Side-chain swaps in a minibinder against a bacterial polymerase beta nucleotidyltransferase domain-containing protein

Target sequence: MSFGLSDDVIEKMQQVFSQFPNIKEVVVFGSRAKGNYKEGSDIDLALKGTALNLQTLQNLELKLEELYLPYKIDMVIYKNIANDALKEHIDRVGMVLQK

Starting binder, 77 residues: MRKLAEKLHEILKKYEGAPTKEQIFEALRENGVDRKEKYFDFHYKQNAKEVQGGNERALLLFLRSLLKIYEYEKEFQ

Folding the sequences together gives this model.
């Protein structure tokens, strides 16, 4: 169990991400990466890759919704972030979900 | 923030064609989204081609992405 998530949940998410070859890395950040999460905490994901755009986010959200996981999954594209403190958090504390 | 993104999208649809960067920023401020202009500028620049490409859905997706990052930015100020 990683990030407070079962191996089954992690594997299901990984299968979705593998369908998007432009996604090079998926990083868990926030409370689940820091270890101070609660049972119902969101899954906060930063997406790194090439040519990731708004349509990528839309398609990924639809695919993840088909899994019917009992979690709110929030995704951001890392290159859209200009806030240095937020980037540092993701870089330092973040834990890779998908290579 | 999904409801807020939809509200902003409806407001911005009144402009013919794609709204300008300035029109988007003002709509955000008028609706209580006090994002630092430098973060908005950077985020918009990364998505400008898609937002300005005339696809009405791209604007909504941009607004959703913006509001998600804004929520995180407030946490890490």
């Amino acid at each position: 169990m990683s990030f407070g998530l079962s191996d089954d949940v992690i594997e299901k998410m990984q299968q979705v991400f593998s369908q998007f070859p432009n996604i090079k890395e998926v990083v868990v950040f926030g409370s689940r990466a820091k270890g101070n999460y609660k049972e119902g905490s969101d899954i906060d994901l930063a997406l790194k890759g090439t040519a990731l755009n708004l349509q990528t986010l839309q398609n990924l959200e639809l695919k993840l919704e088909e899994l019917y996981l009992p979690y709110k999954i929030d995704m951001v594209i890392y290159k859209n972030i200009a806030n240095d403190a937020l980037k540092e958090h993701i870089d330092r504390v973040g834990m890779v979900l998908q290579k | 923030m999904r409801k807020l993104a939809e509200k902003l999208h409806e407001i911005l649809k009144k402009y013919e064609g794609a709204p300008t960067k300035e029109q988007i920023f003002e709509a955000l401020r008028e609706n209580g989204v006090d994002r630092k202009e430098k973060y908005f500028d950077f985020h918009y620049k990364q998505n400008a081609k898609e937002v300005q490409g005339g696809n009405e859905r791209a604007l909504l997706l941009f607004l959703r992405s913006l509001l998600k990052i804004y929520e995180y930015e407030k946490e890490f100020q």

The binder meets the target mainly through its third and fourth helices. The site includes a target helix bearing Leu54, Gln58 and Glu61, strand residues Asp44 and Val76, and the stretch from Asn80 to His89. Every structure and binding effect described here is predicted by computation, not measured. Each mutant is built on and compared with the baseline, the best design up to that point.

1. Arg57 to Pro with Glu73 to Asp is expected to hurt. Pro57 still touches target Gln58, and Asp73 gains a hydrogen bond to target Asn83, but binder Tyr39 no longer lies against target Ala82 and Asn83. Proline cannot donate a backbone hydrogen bond and may disturb the fourth helix.

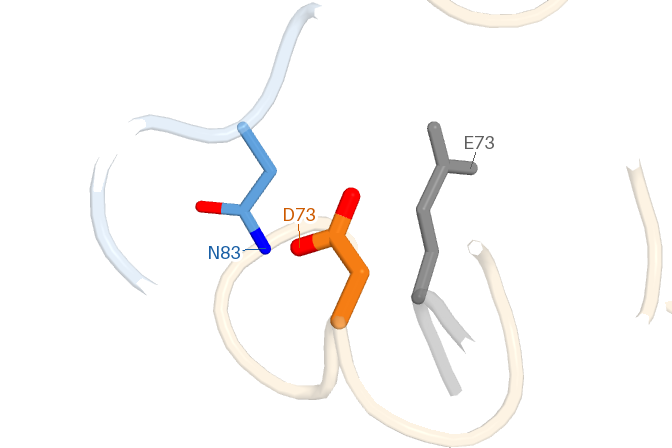
Glu73 to Asp beside target Asn83, with the old side chain gray, the new one orange and the target blue. Each close-up shows one of several predicted models, with close polar atoms joined by dashes; the description keeps to bonds found in a majority of the models.

2. With Val51 to Phe and Glu73 to His, predicted affinity is much lower. In the baseline, Val51 grazes target Leu54 and Glu73 rests against target Asn83. The mutant cannot be placed reliably on the target, so its contacts offer no explanation.

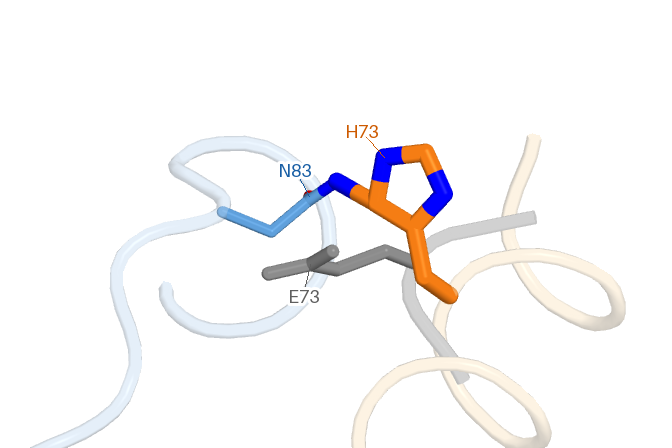
Glu73 to His, with target Asn83.

3. Arg64 to Ile plus Glu73 to Ile is predicted to be harmful. Position 64 makes no lasting contact in either form. Ile73 reaches target Leu86 as well as Asn83, while binder Phe76 leaves target Ala85. The extra nonpolar contact may not repay the removal of charged, helix-friendly side chains.

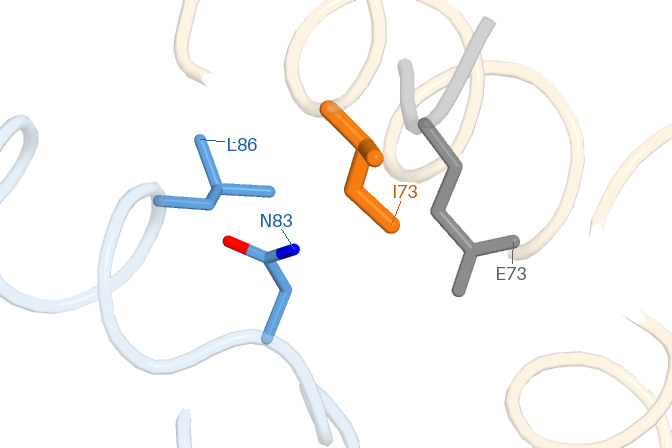
Glu73 to Ile, with target Asn83 and Leu86.

4. The mutant with His43 to Tyr and Tyr72 to Phe is expected to be a stronger binder and becomes the baseline. Tyr43 sits against target Asn80, as histidine does. Phe72 gives up the hydrogen bond to target Asp44 but still touches target Phe29, Asp44 and Leu86, and adds Asp74 and Val76. Binder Glu73 gains a hydrogen bond to the target Asn83 backbone. The ring at 72 may settle better without a hydroxyl, though either swap could supply the gain.

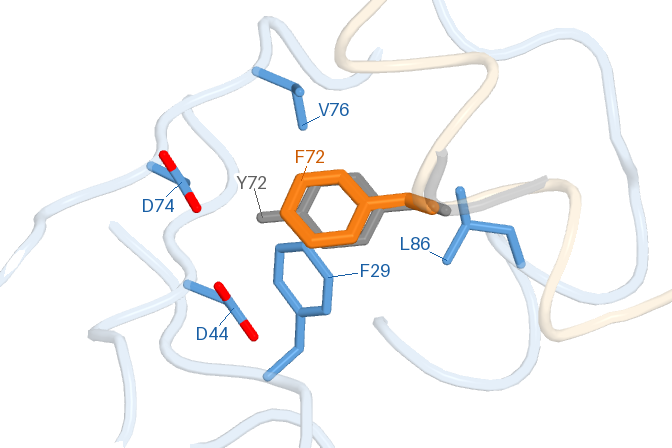
Tyr72 to Phe among target Phe29, Asp44, Asp74, Val76 and Leu86.

5. Phe42 to Tyr with Glu50 to Asp is predicted to destabilize the complex. Tyr42 keeps the ring's contacts and adds a hydrogen bond to the target Lys79 backbone. Asp50, however, loses glutamate's bonds to the backbone of target Leu54 and Gln55. These residues begin a helix, where free backbone NH groups suit a carboxylate, and aspartate is probably too short to engage them fully.

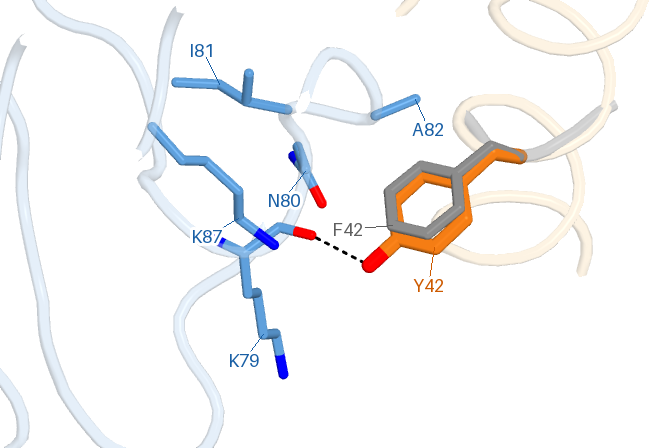
Phe42 to Tyr, with target Lys79, Asn80, Ile81 and Ala82.

6. Predicted affinity is lower for His9 to Phe with Phe72 to Tyr. Neither residue at 9 holds a target contact. Tyr72 recovers the hydrogen bond to target Asp44 and touches target Gly30, but leaves target Asp74 and Val76. This suggests that the ring's fit outweighs the hydrogen bond, although Phe9 could act through the binder's own fold.

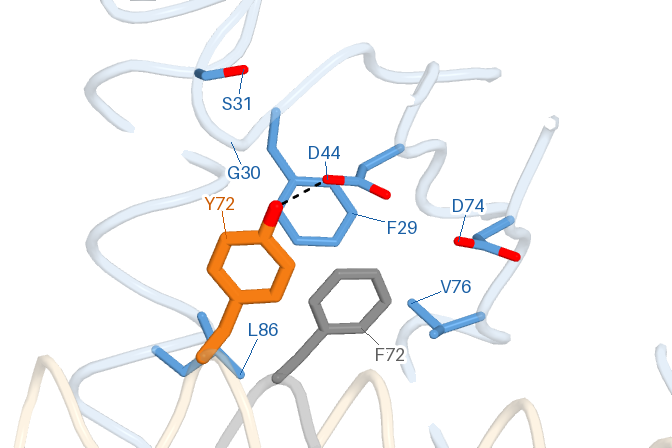
Phe72 to Tyr, with target Phe29, Gly30, Asp44, Asp74, Val76 and Leu86.

7. Tyr39 to Asp and Glu73 to Asp together are expected to hurt badly. Asp39 loses tyrosine's contact with target Ala82 and Asn83. Asp73 still touches target Asn83, but lacks glutamate's hydrogen bonds to that loop's backbone and its contact with target Leu86. Both replacements seem too short to hold the loop.

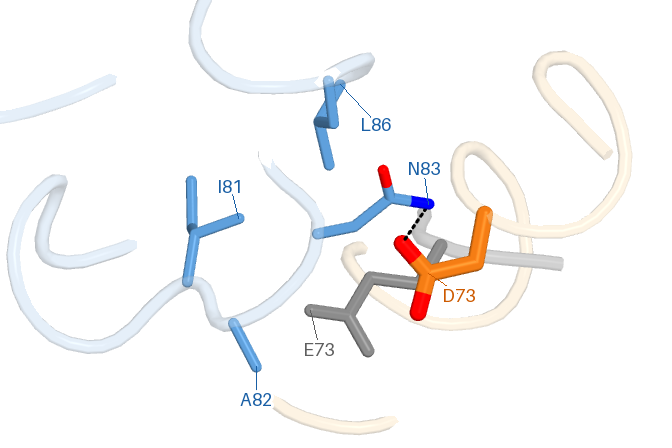
Glu73 to Asp near target Ile81, Ala82, Asn83 and Leu86.

8. Glu50 to Asp with Phe72 to Tyr gives what is expected to be a weaker binder. Asp50 bonds to the backbone of target Leu54 but not Gln55, and Tyr72 again trades contact with target Asp74 and Val76 for a bond to Asp44. New salt bridges, from binder Arg2 to target Asp74 and binder Arg57 to target Glu61, apparently do not compensate.

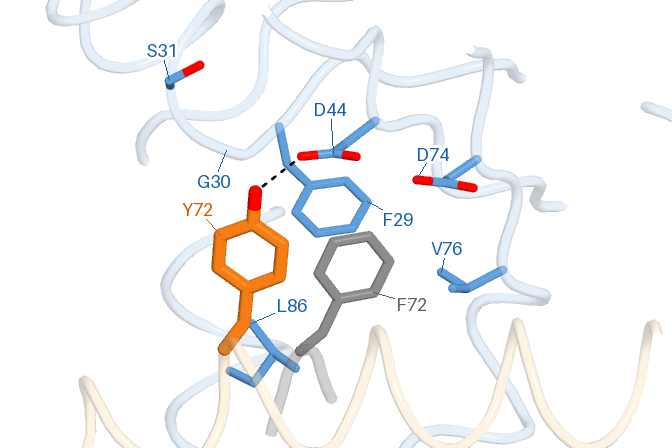
Phe72 to Tyr among target Phe29, Asp44, Asp74, Val76 and Leu86.

9. Phe42 to Val plus Arg57 to Lys is predicted to be harmful. Phe42 covers target Asn80, Ile81 and Ala82, whereas valine holds none of them. Lys57 loses only a glancing touch on target Gln58, so the missing ring is the likelier cause.

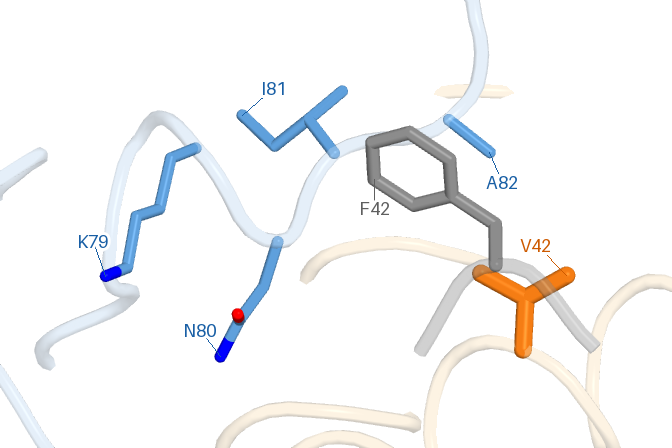
Phe42 to Val, with target Lys79 through Ala82.

10. With Tyr39 to Glu and Ala58 to Ile, predicted affinity is higher, and both swaps join the baseline. Glu39 only brushes target Ala82 and Asn83, where tyrosine makes fuller contact. Ile58 reaches target Leu54 and Gln58, giving its position a steady place in the interface, and binder Arg2 engages target Lys72, Ile73 and Asp74. Covering the target leucine with a larger nonpolar side chain plausibly helps, but the swaps are not tested separately.

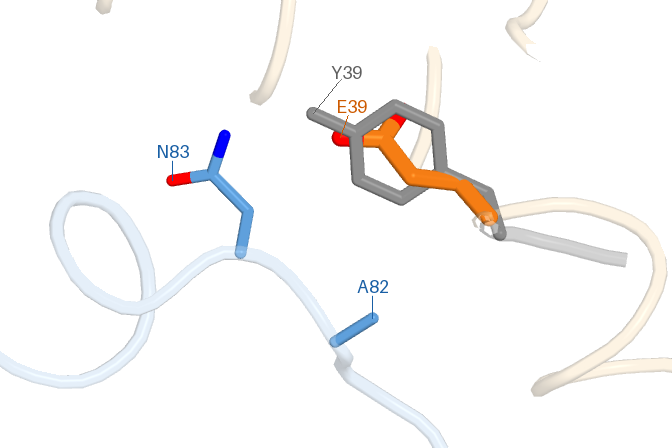
Tyr39 to Glu beside target Ala82 and Asn83.

11. Tyr43 to His with Ile58 to Ala is expected to hurt. His43 keeps the contact with target Asn80. Ala58 loses target Gln58 and scarcely reaches target Leu54, which binder Phe62 also leaves. This supports the idea that the leucine needs covering, without excluding a role for Tyr43.

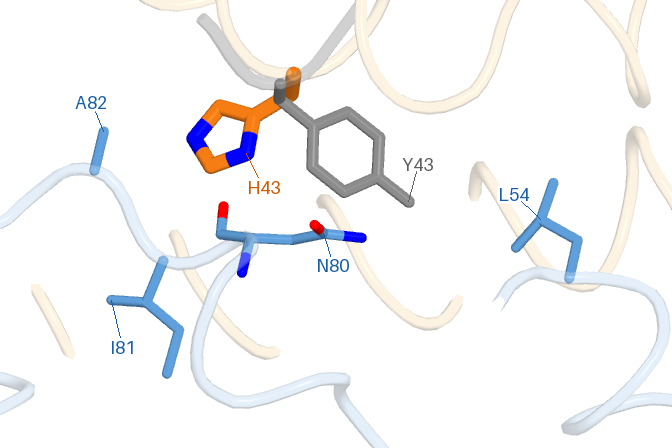
Tyr43 to His, with target Leu54, Asn80, Ile81 and Ala82.

12. Phe42 to Tyr and Phe62 to Trp are together predicted to destabilize the complex. Trp62 meets target Leu54 just as phenylalanine does. Tyr42 bonds to the target Asn80 backbone, but of its ring's partners only target Ala82 remains, and binder Gln46 loses its bond to the target Lys79 backbone. The hydroxyl may draw the ring out of place.

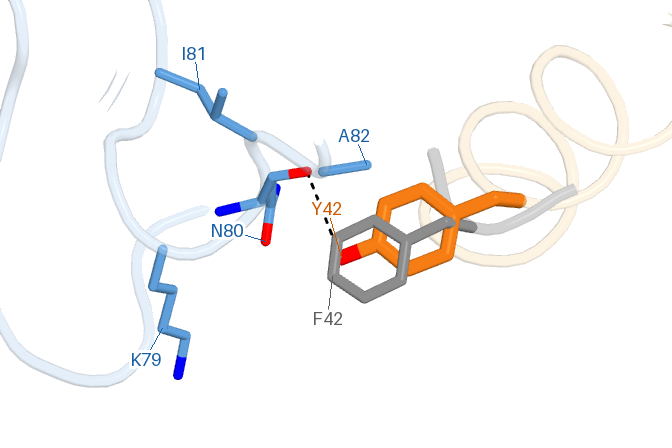
Phe42 to Tyr beside target Lys79 through Ala82.

13. The mutant carrying Gln46 to Lys and Ile58 to Phe is expected to be a weaker binder. Lys46 leans on target Asn80 instead of bonding to the target Lys79 backbone. Phe58 adds target Gln55 to isoleucine's contacts, but binder Phe62 comes off target Leu54, perhaps crowded out by the new ring.

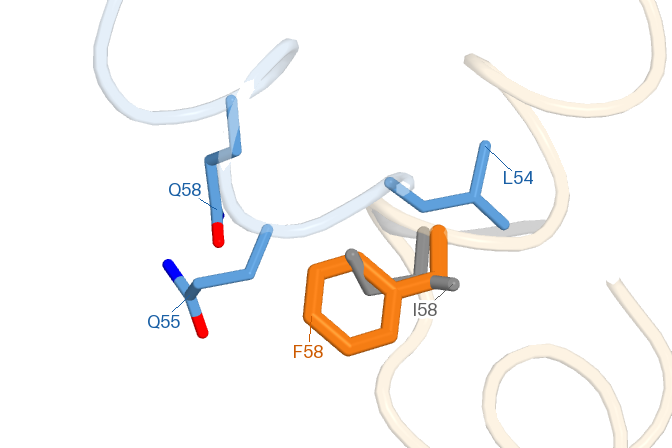
Ile58 to Phe, with target Leu54, Gln55 and Gln58.

14. Leu61 to Ile with Ile69 to Met is predicted to stabilize the complex, and this mutant becomes the baseline. Binder Ile61 keeps target Leu57 and Gln58 and adds target Glu61. Met69 stays on target Val76 and Ile81 and exchanges target Asn80 for Leu86, so its flexible chain may better match this nonpolar patch. Hydrogen bonds also appear from binder Glu39 to target Asn83, binder Asn47 to target Asn80, and binder Ser65 to the target Met75 backbone.

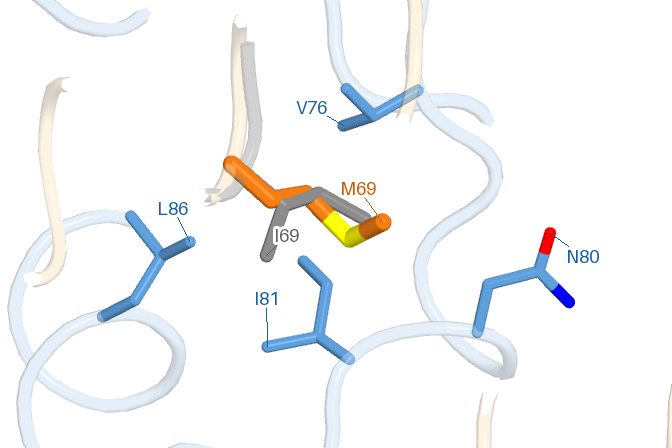
Ile69 to Met among target Val76, Asn80, Ile81 and Leu86.

15. Asn47 to Phe plus Arg57 to Asn is predicted to be very harmful. Phe47 spreads over target Asn53, Leu54, Ile77 and Asn80 but cannot keep the hydrogen bond to the last of these. Asn57 hardly reaches target Gln58 and loses arginine's salt bridges to target Glu61 and Glu65. Broader contact seems a poor substitute for these polar pairings.

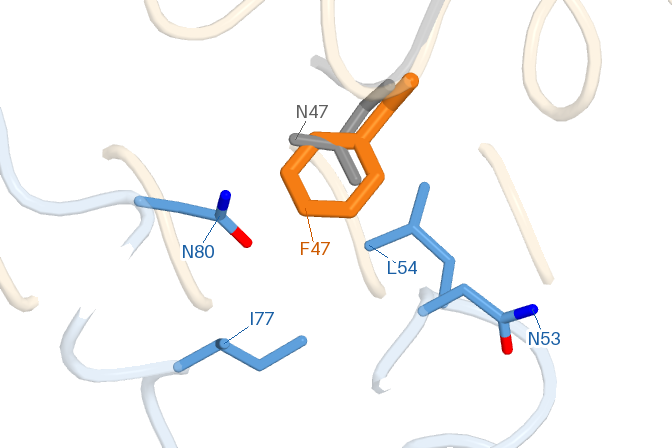
Asn47 to Phe, with target Asn53, Leu54, Ile77 and Asn80.

16. For Glu39 to Asp with Asn47 to Asp, predicted affinity is far lower. The shorter Asp39 loses the bond to target Asn83, and Asp47 bonds to the target Leu54 backbone in place of target Asn80. Binder Phe42 also leaves target Ile81, and binder Gln46 its bond to target Lys79, suggesting that the third helix loosens along this stretch.

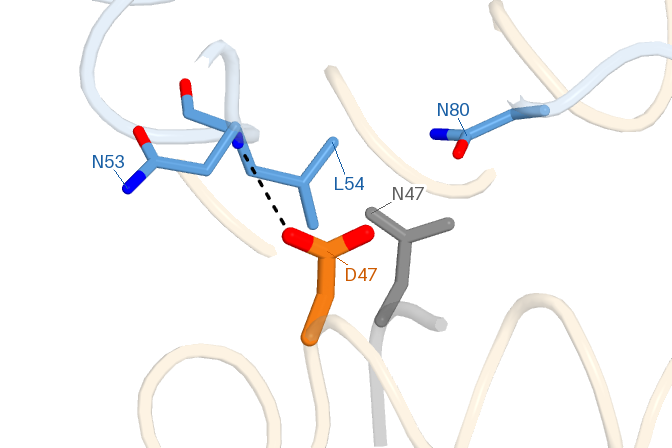
Asn47 to Asp near target Asn53, Leu54 and Asn80.

17. Phe42 to Met with Ser65 to Ile is predicted to destabilize the complex greatly. Met42 retains only a faint touch on target Ala82. Ile65 meets target Val76 but has no hydroxyl for the target Met75 backbone. Binder Glu39, Tyr43 and Gln46 lose interactions too, so the disruption appears to spread beyond the swapped positions.

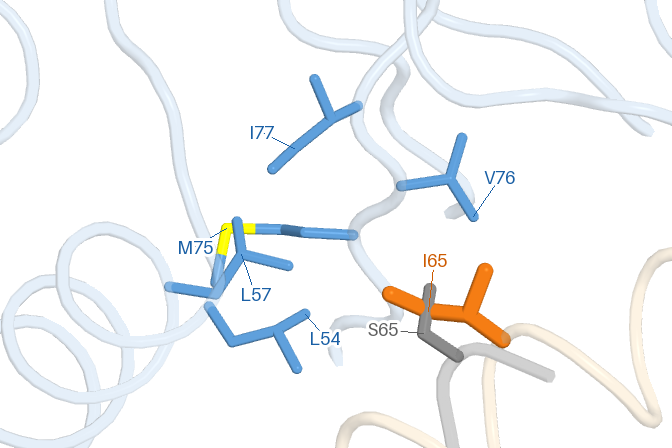
Ser65 to Ile, with target Leu54, Leu57, Met75, Val76 and Ile77.

18. The mutant with Asn47 to Trp and Arg57 to Ile is expected to be a much weaker binder. Trp47 covers the same target residues as Phe47 in mutant 15 and likewise lacks the bond to target Asn80. Ile57 touches target Gln58 but cannot pair with the nearby glutamates. Lost polar interactions again seem responsible, though the two positions cannot be separated.

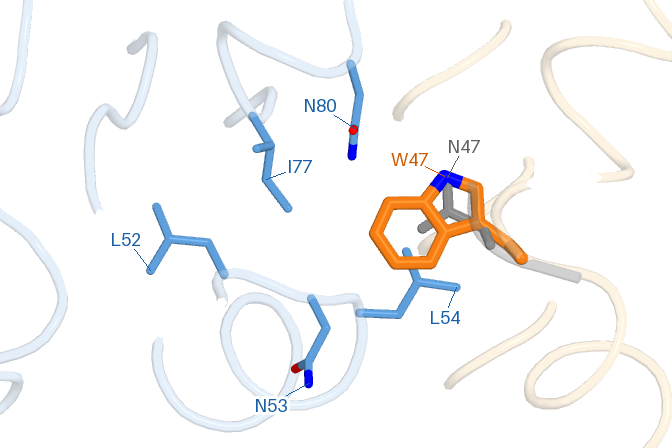
Asn47 to Trp among target Asn53, Leu54, Ile77 and Asn80.

The best design is mutant 14, whose predicted affinity is far higher than that of the start. It carries Tyr39 to Glu, His43 to Tyr, Ala58 to Ile, Leu61 to Ile, Ile69 to Met and Tyr72 to Phe.

Final binder: MRKLAEKLHEILKKYEGAPTKEQIFEALRENGVDRKEKEFDFYYKQNAKEVQGGNERILLIFLRSLLKMYEFEKEFQ

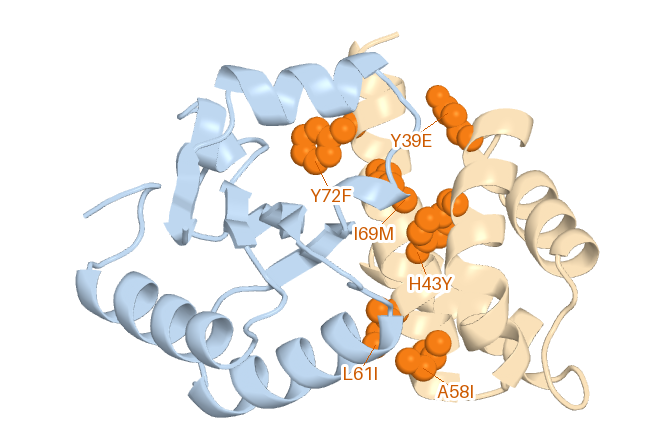
The final complex, with the target pale blue, the binder pale orange and side chains that differ from the start as orange spheres.

Because the swaps come in pairs, preferences at single positions are inferences. The predictions favor fitted nonpolar side chains in the binder: Ile58, Ile61 and Phe62 along the target helix that starts at Leu54, Met69 over target Val76, Ile81 and Leu86, and Phe72 against target Phe29 and Leu86. Aromatic Phe42 covers target Asn80 through Ala82, with Tyr43 alongside.

Around these, the predictions favor polar groups with enough reach: Glu39 for target Asn83, Asn47 for target Asn80, Arg57 for target Glu61 and Glu65, and Gln46, Glu50 and Ser65 for the target backbone. Binder Glu73 is best retained beside target Asn83. Binder Lys68, never swapped, pairs with target Asp42, Asp44 and Asp74. The predictions disfavor designs with aspartate at binder position 39, 47, 50 or 73, a hydroxyl on the ring at 42 or 72, no ring at 42, or bulky replacements for the hydrogen-bonding side chains at 47 and 65.